Q: The target is a DUF1090 domain-containing protein from an unclassified Pseudomonas, possibly one domain of it, and the binder is a nanobody. Residues are numbered sequentially along each chain, not by an antibody scheme. Which surface of the target does the binder cover?
Target sequence: MIRQLSLLALLVASTAFSFADSGVSGCAAKRQTLQEKIEIARQHHNPDQVAGLQQALAQVEAHCHDGALQAERQAEIDEARQEIEQREMDLRDALSKGDPDKIAKRQAKLAEARAELEQAEAELAR
Starting binder sequence: QVQLVESGGGLVQPGRSLRLSCAASGYISIFRRMAWYRQAPGKQRELVASIDFFGSTDYADSVKGRFTISRDNGKNTVYLQMNSLKPEDTAVYYCNVRFERYWGQGTQVTVSS

Co-folded model of the target and the binder:
């Protein structure tokens, strides 16, 4: 006298999210986004927008491959790191001269450069 | 080397609108984001808005809901629609590729009663 209330509910595979762009390259995703935007622009009868989007799609098809996308993201990160190094040098120079207004300005510039690096690193995921 | 030319600035009353344009000459990598920045007198240059090649946008909190960045890839042009302008929006506005170190002259926006 045991109610066989099914253990079948136990095997609901959680739809553990798998938003994987993993099988789709960043370039393939960018191409698909442009194709969708072209279709929307056609439905709204916007021929100037269609022409602009078609030209963008042609550039993606001609120039986008995942090696190039990754290299560009890395170049942006490298540029942001170089900016931090320069802002650190500027701050050291201002500290050596003891001008409080320049010190504060250089500290703010350094903080901006560090935030830019964080944003450049975030672009790798996009 | 790409050259970027800003235009559309001017003197306007609070609550009015302006539309800035940025014309690029030459090739900009389709991987790079374009952005608008501004610098008020005595203040640091700040990022206002950015847009990537396929239209993904980011905004500074101070302009969300009032400013709209857009891009016409066919004309190689980026725009900033600035609505509900306030005196604190007074600045020189710059267009640039994100993370580039070279700056143009910008375009002056003055919001004054």
């Amino acid at each position: 006298m045991i109610r066989q209330l099914s253990l079948l509910a136990l095997l609901v595979a959680s739809t553990a999210f798998s938003f994987a762009d993993s099988g789709v390259s960043g370039c393939a995703a960018k191409r698909q986004t442009l194709q969708e935007k072209i279709e929307i622009a056609r439905q709204h009868h916007n021929p100037d927008q269609v022409a602009g989007l078609q030209q963008a799609l042609a550039q993606v098809e001609a120039h986008c491959h995942d090696g190039a996308l990754q290299a560009e993201r890395q170049a942006e990160i490298d540029e942001a790191r170089q900016e931090i190094e320069q802002r650190e040098m500027d701050l050291r120079d201002a500290l050596s001269k003891g001008d409080p207004d320049k010190i504060a300005k250089r500290q703010a510039k350094l903080a901006e450069a560090r935030a830019e690096l964080e944003q450049a690193e975030a672009e790798l995921a996009r | 080397q790409v050259q970027l030319v800003e235009s559309g600035g001017g003197l306007v009353q609070p609550g009015r609108s302006l539309r800035l344009s940025c014309a690029a000459s030459g090739y900009i990598s389709i991987f790079r984001r374009m952005a608008w920045y501004r610098q008020a007198p005595g203040k640091q240059r700040e990022l206002v808005a950015s847009i990537d090649f396929f239209g993904s946008t980011d905004y500074a909190d101070s302009v969300k809901g009032r400013f709209t960045i857009s891009r016409d890839n066919g004309k190689n042009t980026v725009y900033l629609q600035m609505n509900s302008l306030k005196p604190e929006d007074t600045a020189v506005y710059y267009c640039n590729v994100r993370f580039e170190r070279y700056w143009g002259q910008g375009t002056q926006v003055t919001v004054s009663s």

A: A mostly helical one, with a short loop at C64 and H65. Target acids E72, E76, E79, E112, E116 and E123 give much of it a negative character, while K30, K37, R73 and K109 add positive spots. Between them lie small or greasy patches around L34, V60, A68, L69 and A120. The starting binder sets CDR1 against E72, E76 and the loop, CDR2 against K30, L34 and V60, and CDR3 against E116 and A120. All of this, like every outcome below, comes from computed structures, not measurements, so whether any of these designs really binds is unknown.

Q: The first step makes two edits, F31Y in CDR1 and D58L in CDR2. What happens?

A: The pair is predicted to be tolerated: it ranks about level with the starting design, which stays the running best. Binder F31 lies against target C64, A68, L69 and E72. Y31 keeps all but C64, and its side chain adds hydrogen bonds to the backbone of H63 and H65. D58 has a salt bridge with R126 but sits near the like-charged E123; L58 only grazes both. The pose also shifts, so gains and losses may simply offset each other.

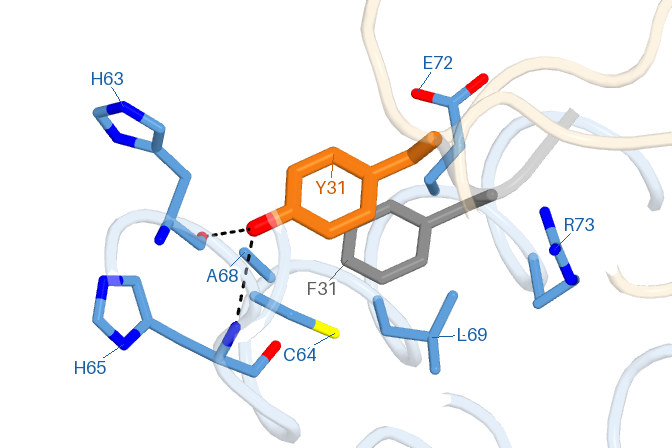
Close-up of F31Y, with the old side chain in gray, the new one in orange and target residues including H63, H65, A68 and E72 in blue. Dashes in these pictures mark polar contacts in a single prediction; the text follows the consensus of the predictions, so the two can differ.

Q: Next, still from the starting design, come I30P in CDR1, S56L in CDR2 and E100S in CDR3. How do they fare together?

A: They are predicted to be advantageous, a plain gain, and all three are carried forward. I30 touches Q59, V60 and C64, whereas P30 has no steady contact. S56 hydrogen-bonds to R126; L56 instead lies against K30, T33, L34 and K37. E100 sits near the like-charged E79, which S100 merely brushes. Greasy contact at 56 and relief of repulsion at 100 are plausible reasons, but the step cannot separate them.

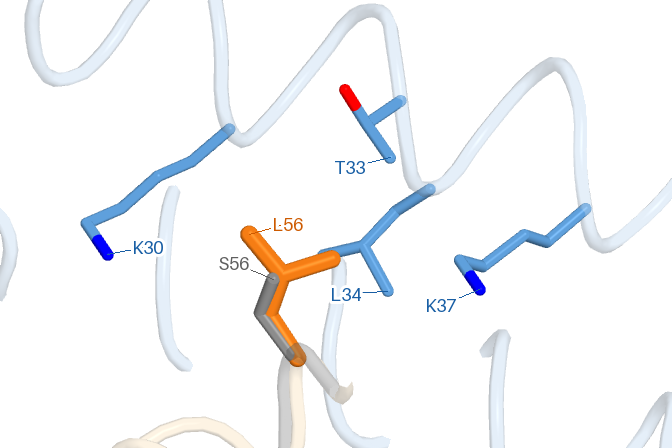
Close-up of S56L with target residues K30, T33, L34 and K37.

Q: From that running best, S100R is tried alone. What does a positive charge do there?

A: It is predicted to be damaging, to a plain degree, so S100 stays. R100 grazes target E79 no more firmly than serine does. Meanwhile the backbone hydrogen bond from binder F31 to R73 disappears, as does the salt bridge from R33 to E76. The added charge seems to find no firm partner to repay those losses.

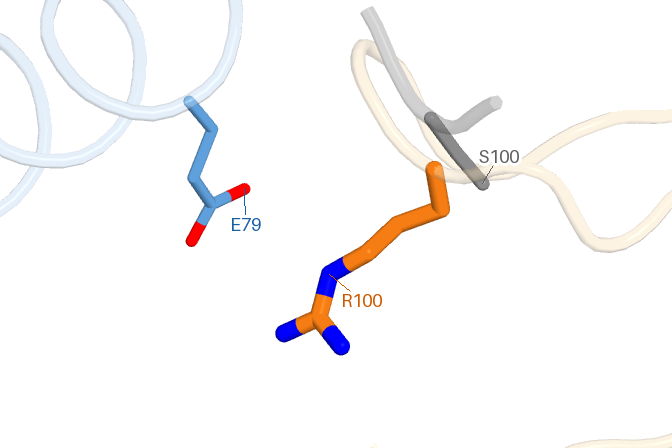
Close-up of S100R with target residue E79.

Q: Now F31L and R32E in CDR1 join F54L in CDR2. What is the result?

A: The trio is predicted to be severely damaging and is dropped. The binder can no longer be placed with confidence, so there are no new contacts to interpret. Before the edits, F31 covers A68, L69 and E72, R32 forms salt bridges with E72, E76 and E79, and F54 lies over K30, Q59, V60, H63 and C64. R32E sets an acid among target acids, a likely source of repulsion, though the share of each edit is unknown.

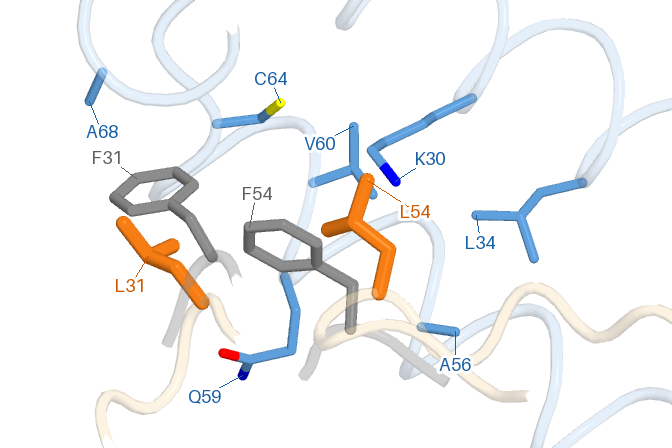
Close-up of F31L and F54L with target residues including K30, V60, C64 and A68.

Q: Position 31 changes again, this time as F31Q, together with Y59M in CDR2. What does the pair do?

A: It is predicted to be strongly advantageous, and both edits enter the running best. Q31 still rests on target A68 and E72, and the backbone at 31 keeps its hydrogen bond to R73; contact with L69 goes. Neither Y59 nor M59 has a steady contact. Elsewhere, binder Y37 gains contact and a hydrogen bond with E116, and the backbone of R45 bonds to E112. A polar side chain may suit the mixed surroundings of position 31, but the role of Y59M is not isolated.

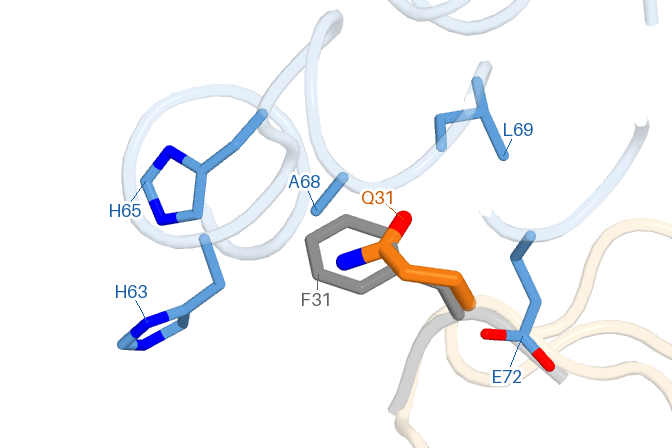
Close-up of F31Q with target residues including H63, A68, L69 and E72.

Q: Three edits follow: Q31V in CDR1, with F54S and L56D in CDR2. Where does that leave the design?

A: Worse off: the set is predicted to be damaging, and none of it is kept. V31 touches C64, L69 and E72. S54 keeps K30, gains T33 and a backbone hydrogen bond to K37, but loses Q59, V60, H63 and C64. D56 trades its contacts with K30, T33 and L34 for a salt bridge with R126. The pose shifts, and R33 loses its salt bridge with E76. The new charge pair apparently does not make up for the lost greasy cover.

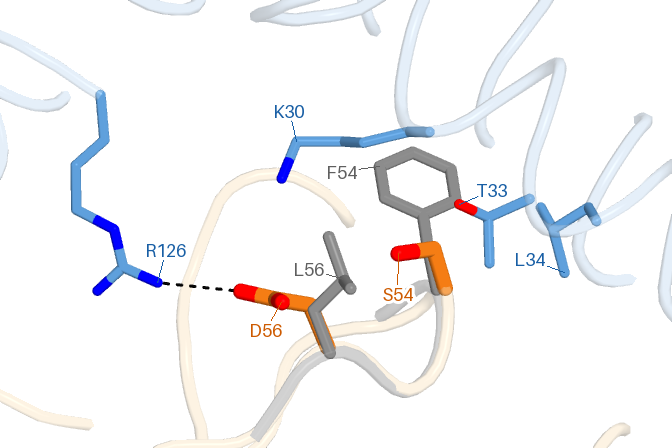
Close-up of F54S and L56D with target residues K30, T33, L34 and R126.

Q: In CDR3, F99H is tried by itself. Does histidine suit that spot?

A: It is predicted to be advantageous, a plain gain, and H99 joins the running best. F99 lies against target E76, E116, Q119, A120 and E123. H99 keeps all of these contacts except the packing on E123, and adds hydrogen bonds to E116 and E123. Being both aromatic and polar, histidine can plausibly cover the surface while also satisfying its acids. The side chain of Q31 also gains a hydrogen bond to the backbone of H63.

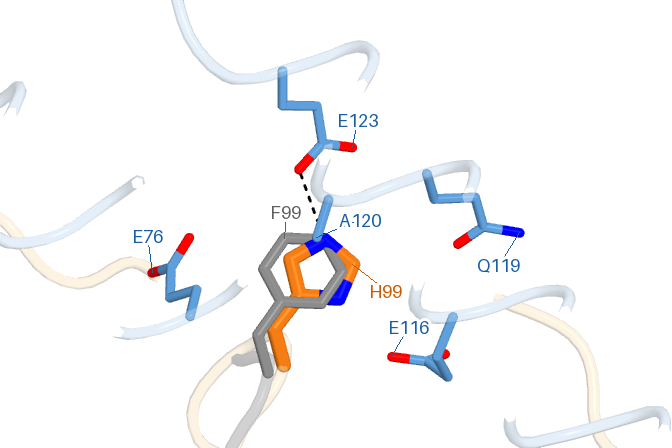
Close-up of F99H with target residues E76, E116, Q119, A120 and E123.

Q: Two CDR1 edits come next, Q31T and R33Y. What becomes of the interface?

A: The pair is predicted to be severely damaging, with no trustworthy placement of the binder, so the running best stands. Beforehand, Q31 reaches H63, A68, L69, E72 and R73, while R33 forms salt bridges with E76 and E123 despite lying close to R73. Tyrosine cannot supply the positive charge those acids meet in arginine, which may matter here, but Q31T could contribute as well.

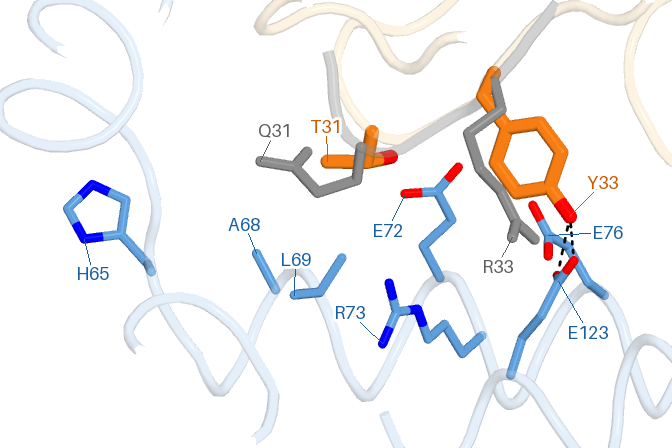
Close-up of Q31T and R33Y with target residues including A68, E72, R73, E76 and E123.

Q: What about R32I in CDR1, D58E in CDR2 and R98Y in CDR3 together?

A: Also predicted to be severely damaging, and not carried forward. I32 still touches E72 but loses E76 and both salt bridges. Y98 keeps E123, through contact and a hydrogen bond, but gives up the salt bridges to E116 and E123 and the hydrogen bond to Q119. E58 does gain a salt bridge with R126. Removing two positive charges from an acidic surface probably costs more than that one new pair returns.

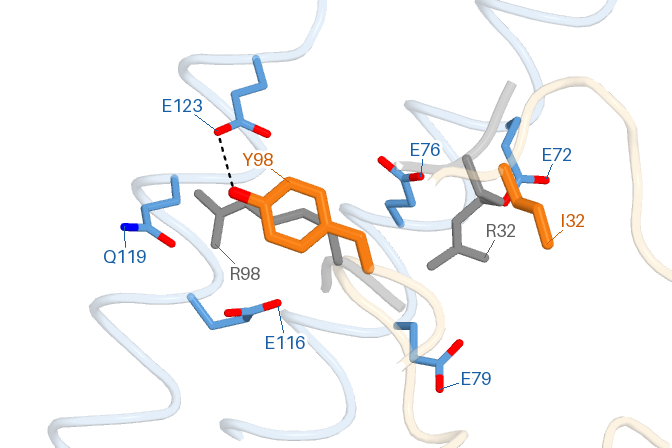
Close-up of R32I and R98Y with target residues including E72, E76, E116 and E123.

Q: Suppose S29N in CDR1, L56V in CDR2 and R98F in CDR3 are combined instead.

A: That set is predicted to be severely damaging too, leaving the running best unchanged. N29 gains contact with E72, which S29 only brushes. V56 holds on to L34 but not K30 or T33, consistent with its smaller size. F98 merely skims E76 and E123, with the salt bridges to E116 and E123 gone. Loss of charge at 98 is a reasonable suspect, though the three edits are not separated.

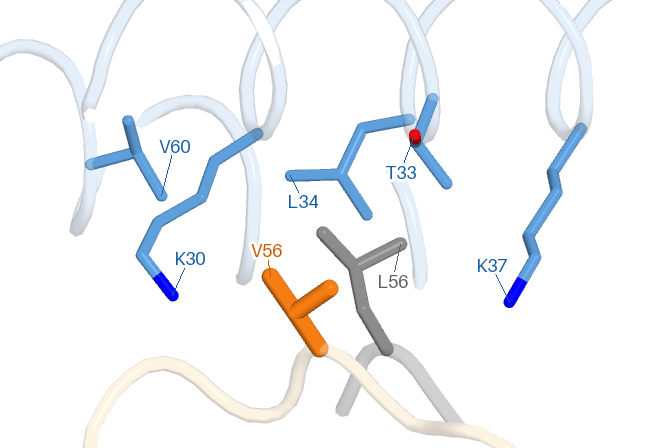
Close-up of L56V with target residues including K30, T33, L34 and V60.

Q: Then R32S in CDR1, F53I in CDR2 and R98N in CDR3. How does this set rank?

A: Far below the running best; it is predicted to be severely damaging and is set aside. No dependable pose remains to show new contacts. The arginines being replaced pair with target acids, R32 with E72 and E76, R98 with E116 and E123, while F53 only skims Q59. Losing two charges that face acids is the likelier problem, but that remains an inference.

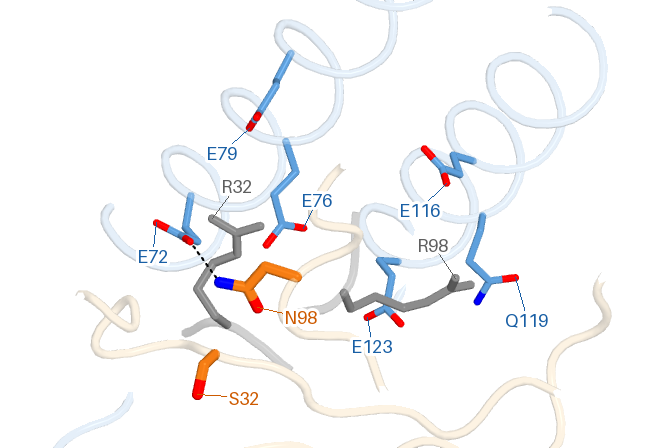
Close-up of R32S and R98N with target residues including E72, E76, E116 and E123.

Q: The next set is R33K in CDR1 with F54A and L56I in CDR2. These look milder on paper. Are they?

A: Not by the predictions, which call them severely damaging; the running best holds. K33 keeps its salt bridge with E123 but loses the one with E76. A54 reaches only L34, where F54 covers K30, Q59, V60, H63 and C64. I56 keeps T33 alone. F53 moves onto Q59 and V60, a partial substitute at most. The small alanine probably leaves much of the patch uncovered, though the other edits may also hurt.

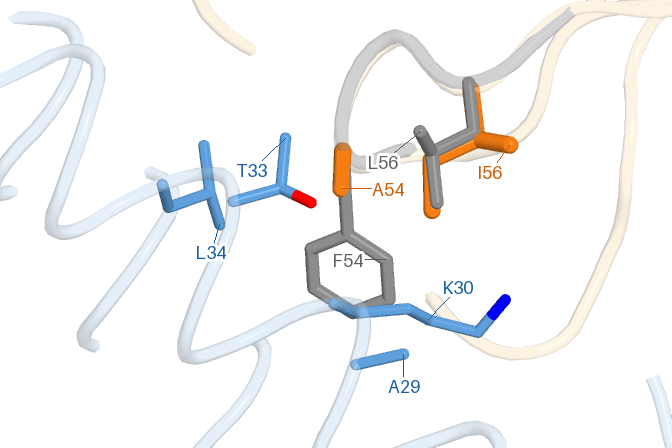
Close-up of F54A and L56I with target residues A29, K30, T33 and L34.

Q: Now two CDR2 edits, D52E and F54I. What do they do?

A: They are predicted to be severely damaging, and neither is kept. E52 preserves the salt bridge that D52 makes with target K30. I54 stays on Q59 and V60 but loses K30, H63 and C64, and L56 lets go of T33. Since the charge pair at 52 survives, the loss of aromatic cover at 54 is the more visible change, though not a proven cause.

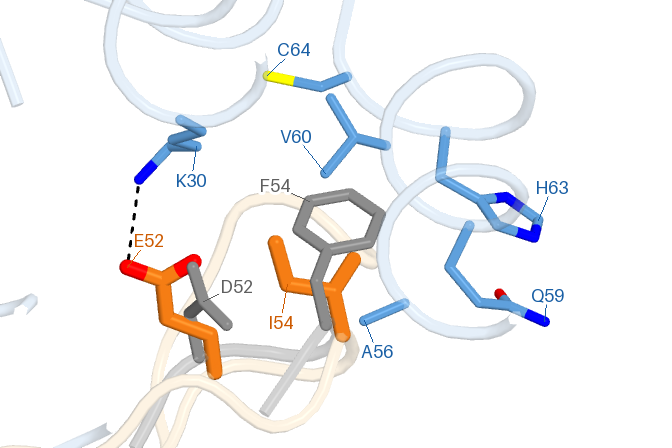
Close-up of D52E and F54I with target residues including K30, Q59, V60, H63 and C64.

Q: F54Y keeps the ring. It comes with T57I, also in CDR2, and S100Y in CDR3. What follows?

A: A severely damaging result is predicted, so F54, T57 and S100 remain. Y54 keeps K30, Q59, V60 and C64, losing only H63. Neither T57 nor I57 has a steady contact, and Y100 loses even the light touch on E79. Hydrogen bonds from Q31 to the backbone of H63 and from Y37 to E116 vanish. The contacts do not clearly explain so large a drop.

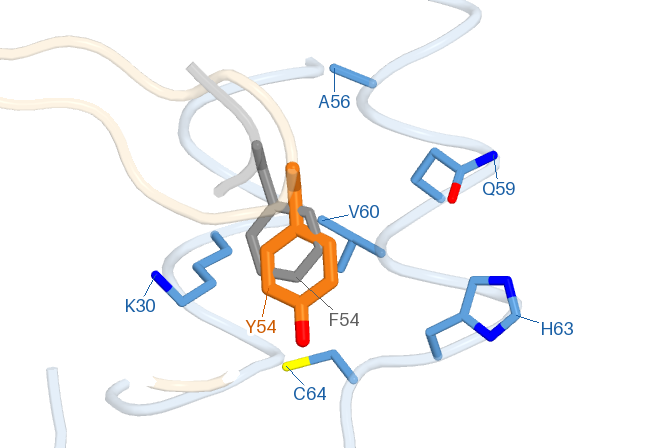
Close-up of F54Y with target residues including K30, Q59, V60, H63 and C64.

Q: Next are Q31S and R33K in CDR1 with D58Q in CDR2. Do they hold up?

A: No, they are predicted to be severely damaging, and the running best stays as it is. S31 keeps E72 and the backbone hydrogen bond to R73 but loses H63, A68 and L69, as a shorter side chain might. K33 again pairs with E123 and not E76. Q58 only grazes R126. The weakened CDR1 contacts fit the drop, without showing which edit matters most.

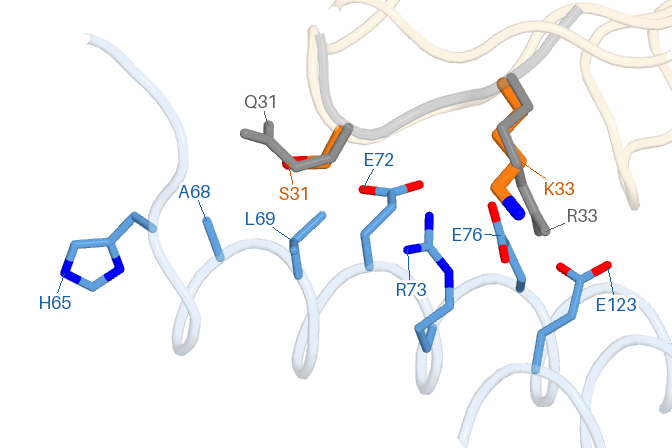
Close-up of Q31S and R33K with target residues including A68, E72, R73, E76 and E123.

Q: Q31L and R32K in CDR1 are then paired with R98N in CDR3. What is predicted?

A: Severe damage, and no change to the running best. L31 keeps A68, L69, E72 and the backbone bond to R73, but cannot make the side-chain hydrogen bond to H63. K32 holds E72 and loses E76. N98 drops its partners E116, Q119 and E123 and barely meets E76. The lost polar and charged links are a sensible explanation, shared among three edits.

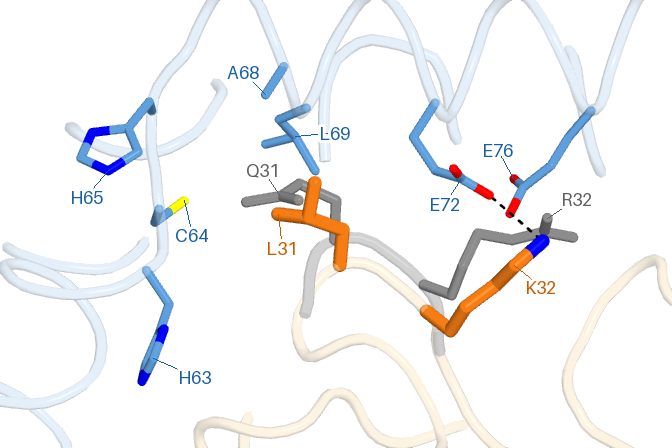
Close-up of Q31L and R32K with target residues including H63, A68, L69, E72 and E76.

Q: R98K stands alone, keeping the positive charge. Is charge enough?

A: Evidently not: this single edit is predicted to be severely damaging, and R98 stays. Arginine forms salt bridges with target E116 and E123 and a hydrogen bond to Q119. K98 retains only the salt bridge with E123. Arginine can offer more hydrogen bonds than lysine, which probably lets it serve several partners at once.

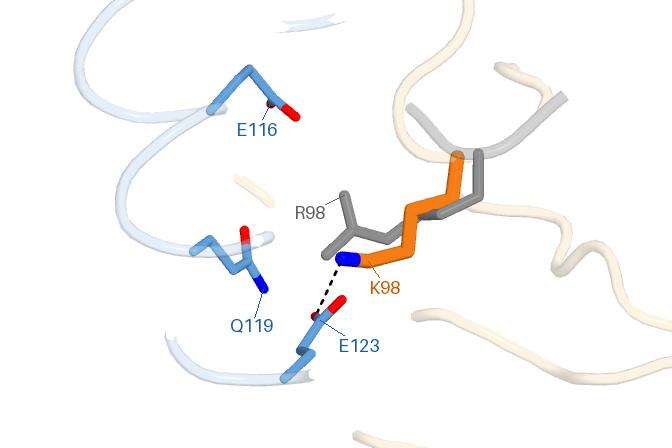
Close-up of R98K with target residues E116, Q119 and E123.

Q: R33H is also tested alone. What does it reveal about position 33?

A: That position looks demanding, since the edit is predicted to be severely damaging and is not adopted. R33 has salt bridges with E76 and E123 and lies against R73. H33 only skims K30 and R73, meeting neither acid. Q31 also loses its hydrogen bond to the backbone of H63. Histidine is smaller and often uncharged, so it is probably a poor stand-in.

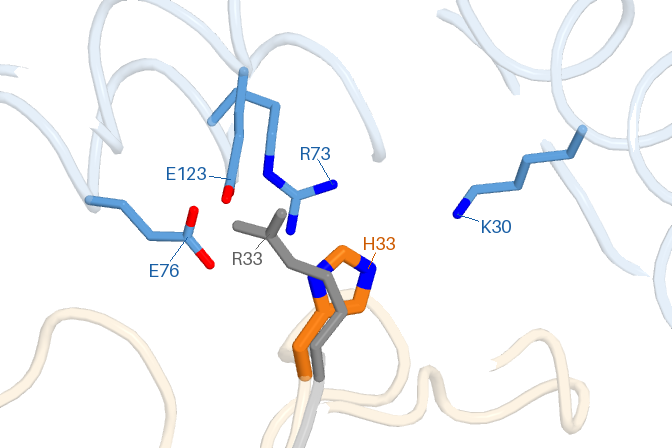
Close-up of R33H with target residues K30, R73, E76 and E123.

Q: And F54W, a larger aromatic side chain, on its own?

A: It is predicted to be damaging, to a plain degree, so F54 remains. W54 still covers K30, Q59, V60 and C64 but loses H63, and the hydrogen bond from Q31 to the backbone of H63 goes too. Tryptophan's extra bulk may fit this patch less well, although the contact changes are small.

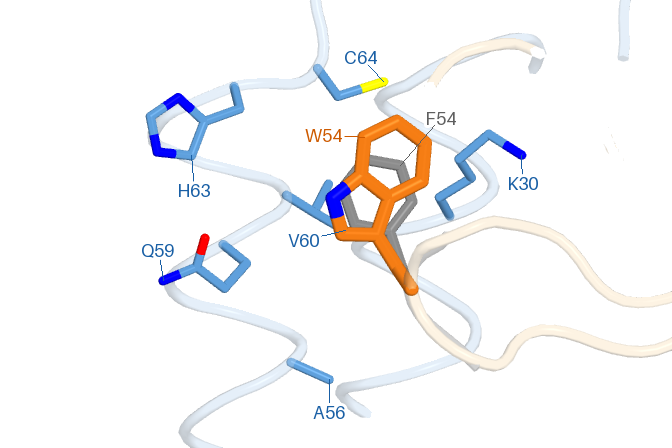
Close-up of F54W with target residues including K30, Q59, V60, H63 and C64.

Q: Which design is the overall best, then?

A: The one carrying I30P, F31Q, S56L, Y59M, F99H and E100S. It is predicted to be a large improvement over the starting design, with a confidently modelled interface.
Final binder sequence: QVQLVESGGGLVQPGRSLRLSCAASGYISPQRRMAWYRQAPGKQRELVASIDFFGLTDMADSVKGRFTISRDNGKNTVYLQMNSLKPEDTAVYYCNVRHSRYWGQGTQVTVSS

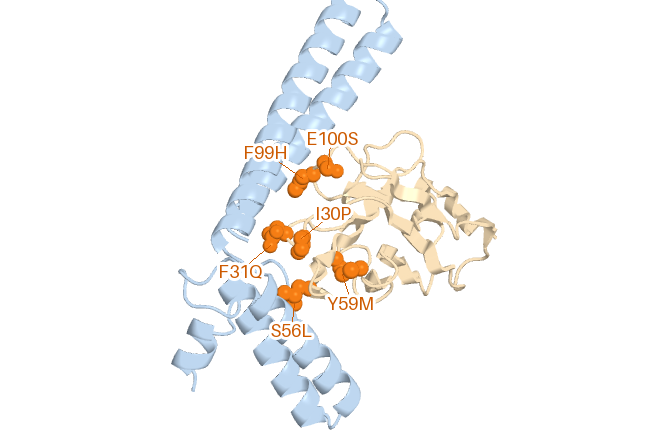
The whole final complex, with the target in pale blue, the binder in pale orange and the side chains that differ from the start as orange spheres.

Q: What does this target want from a binder?

A: Above all, the predictions favor arginines facing its acids. At 98, lysine alone is severely damaging, and sets with tyrosine, phenylalanine or asparagine fare no better. At 33, histidine alone fails, as do sets containing lysine or tyrosine. R32 looks similar, but its replacements are only ever tested in company.

Position 54 favors phenylalanine over the patch from K30 to C64: tryptophan alone is worse, and every set with a smaller side chain or tyrosine loses. Leucine at 56 arrives in a successful set, and sets with aspartate, valine or isoleucine there fail, so a greasy side chain of leucine's size seems the safer choice.

Position 31 seems to favor glutamine, which can touch A68 and L69 and still hydrogen-bond, though its gain comes alongside Y59M. Histidine at 99 has clearer support, since it helps alone by combining an aromatic ring with polar links to E116 and E123. At 100, a small neutral serine is preferred to arginine.

What to avoid, then, is acid set against the target's acids, loss or swapping of the arginines at 33 and 98, and shrinking the side chain at 54. The parts played by I30P and Y59M stay open, because neither new side chain makes a steady contact and neither edit is tested alone.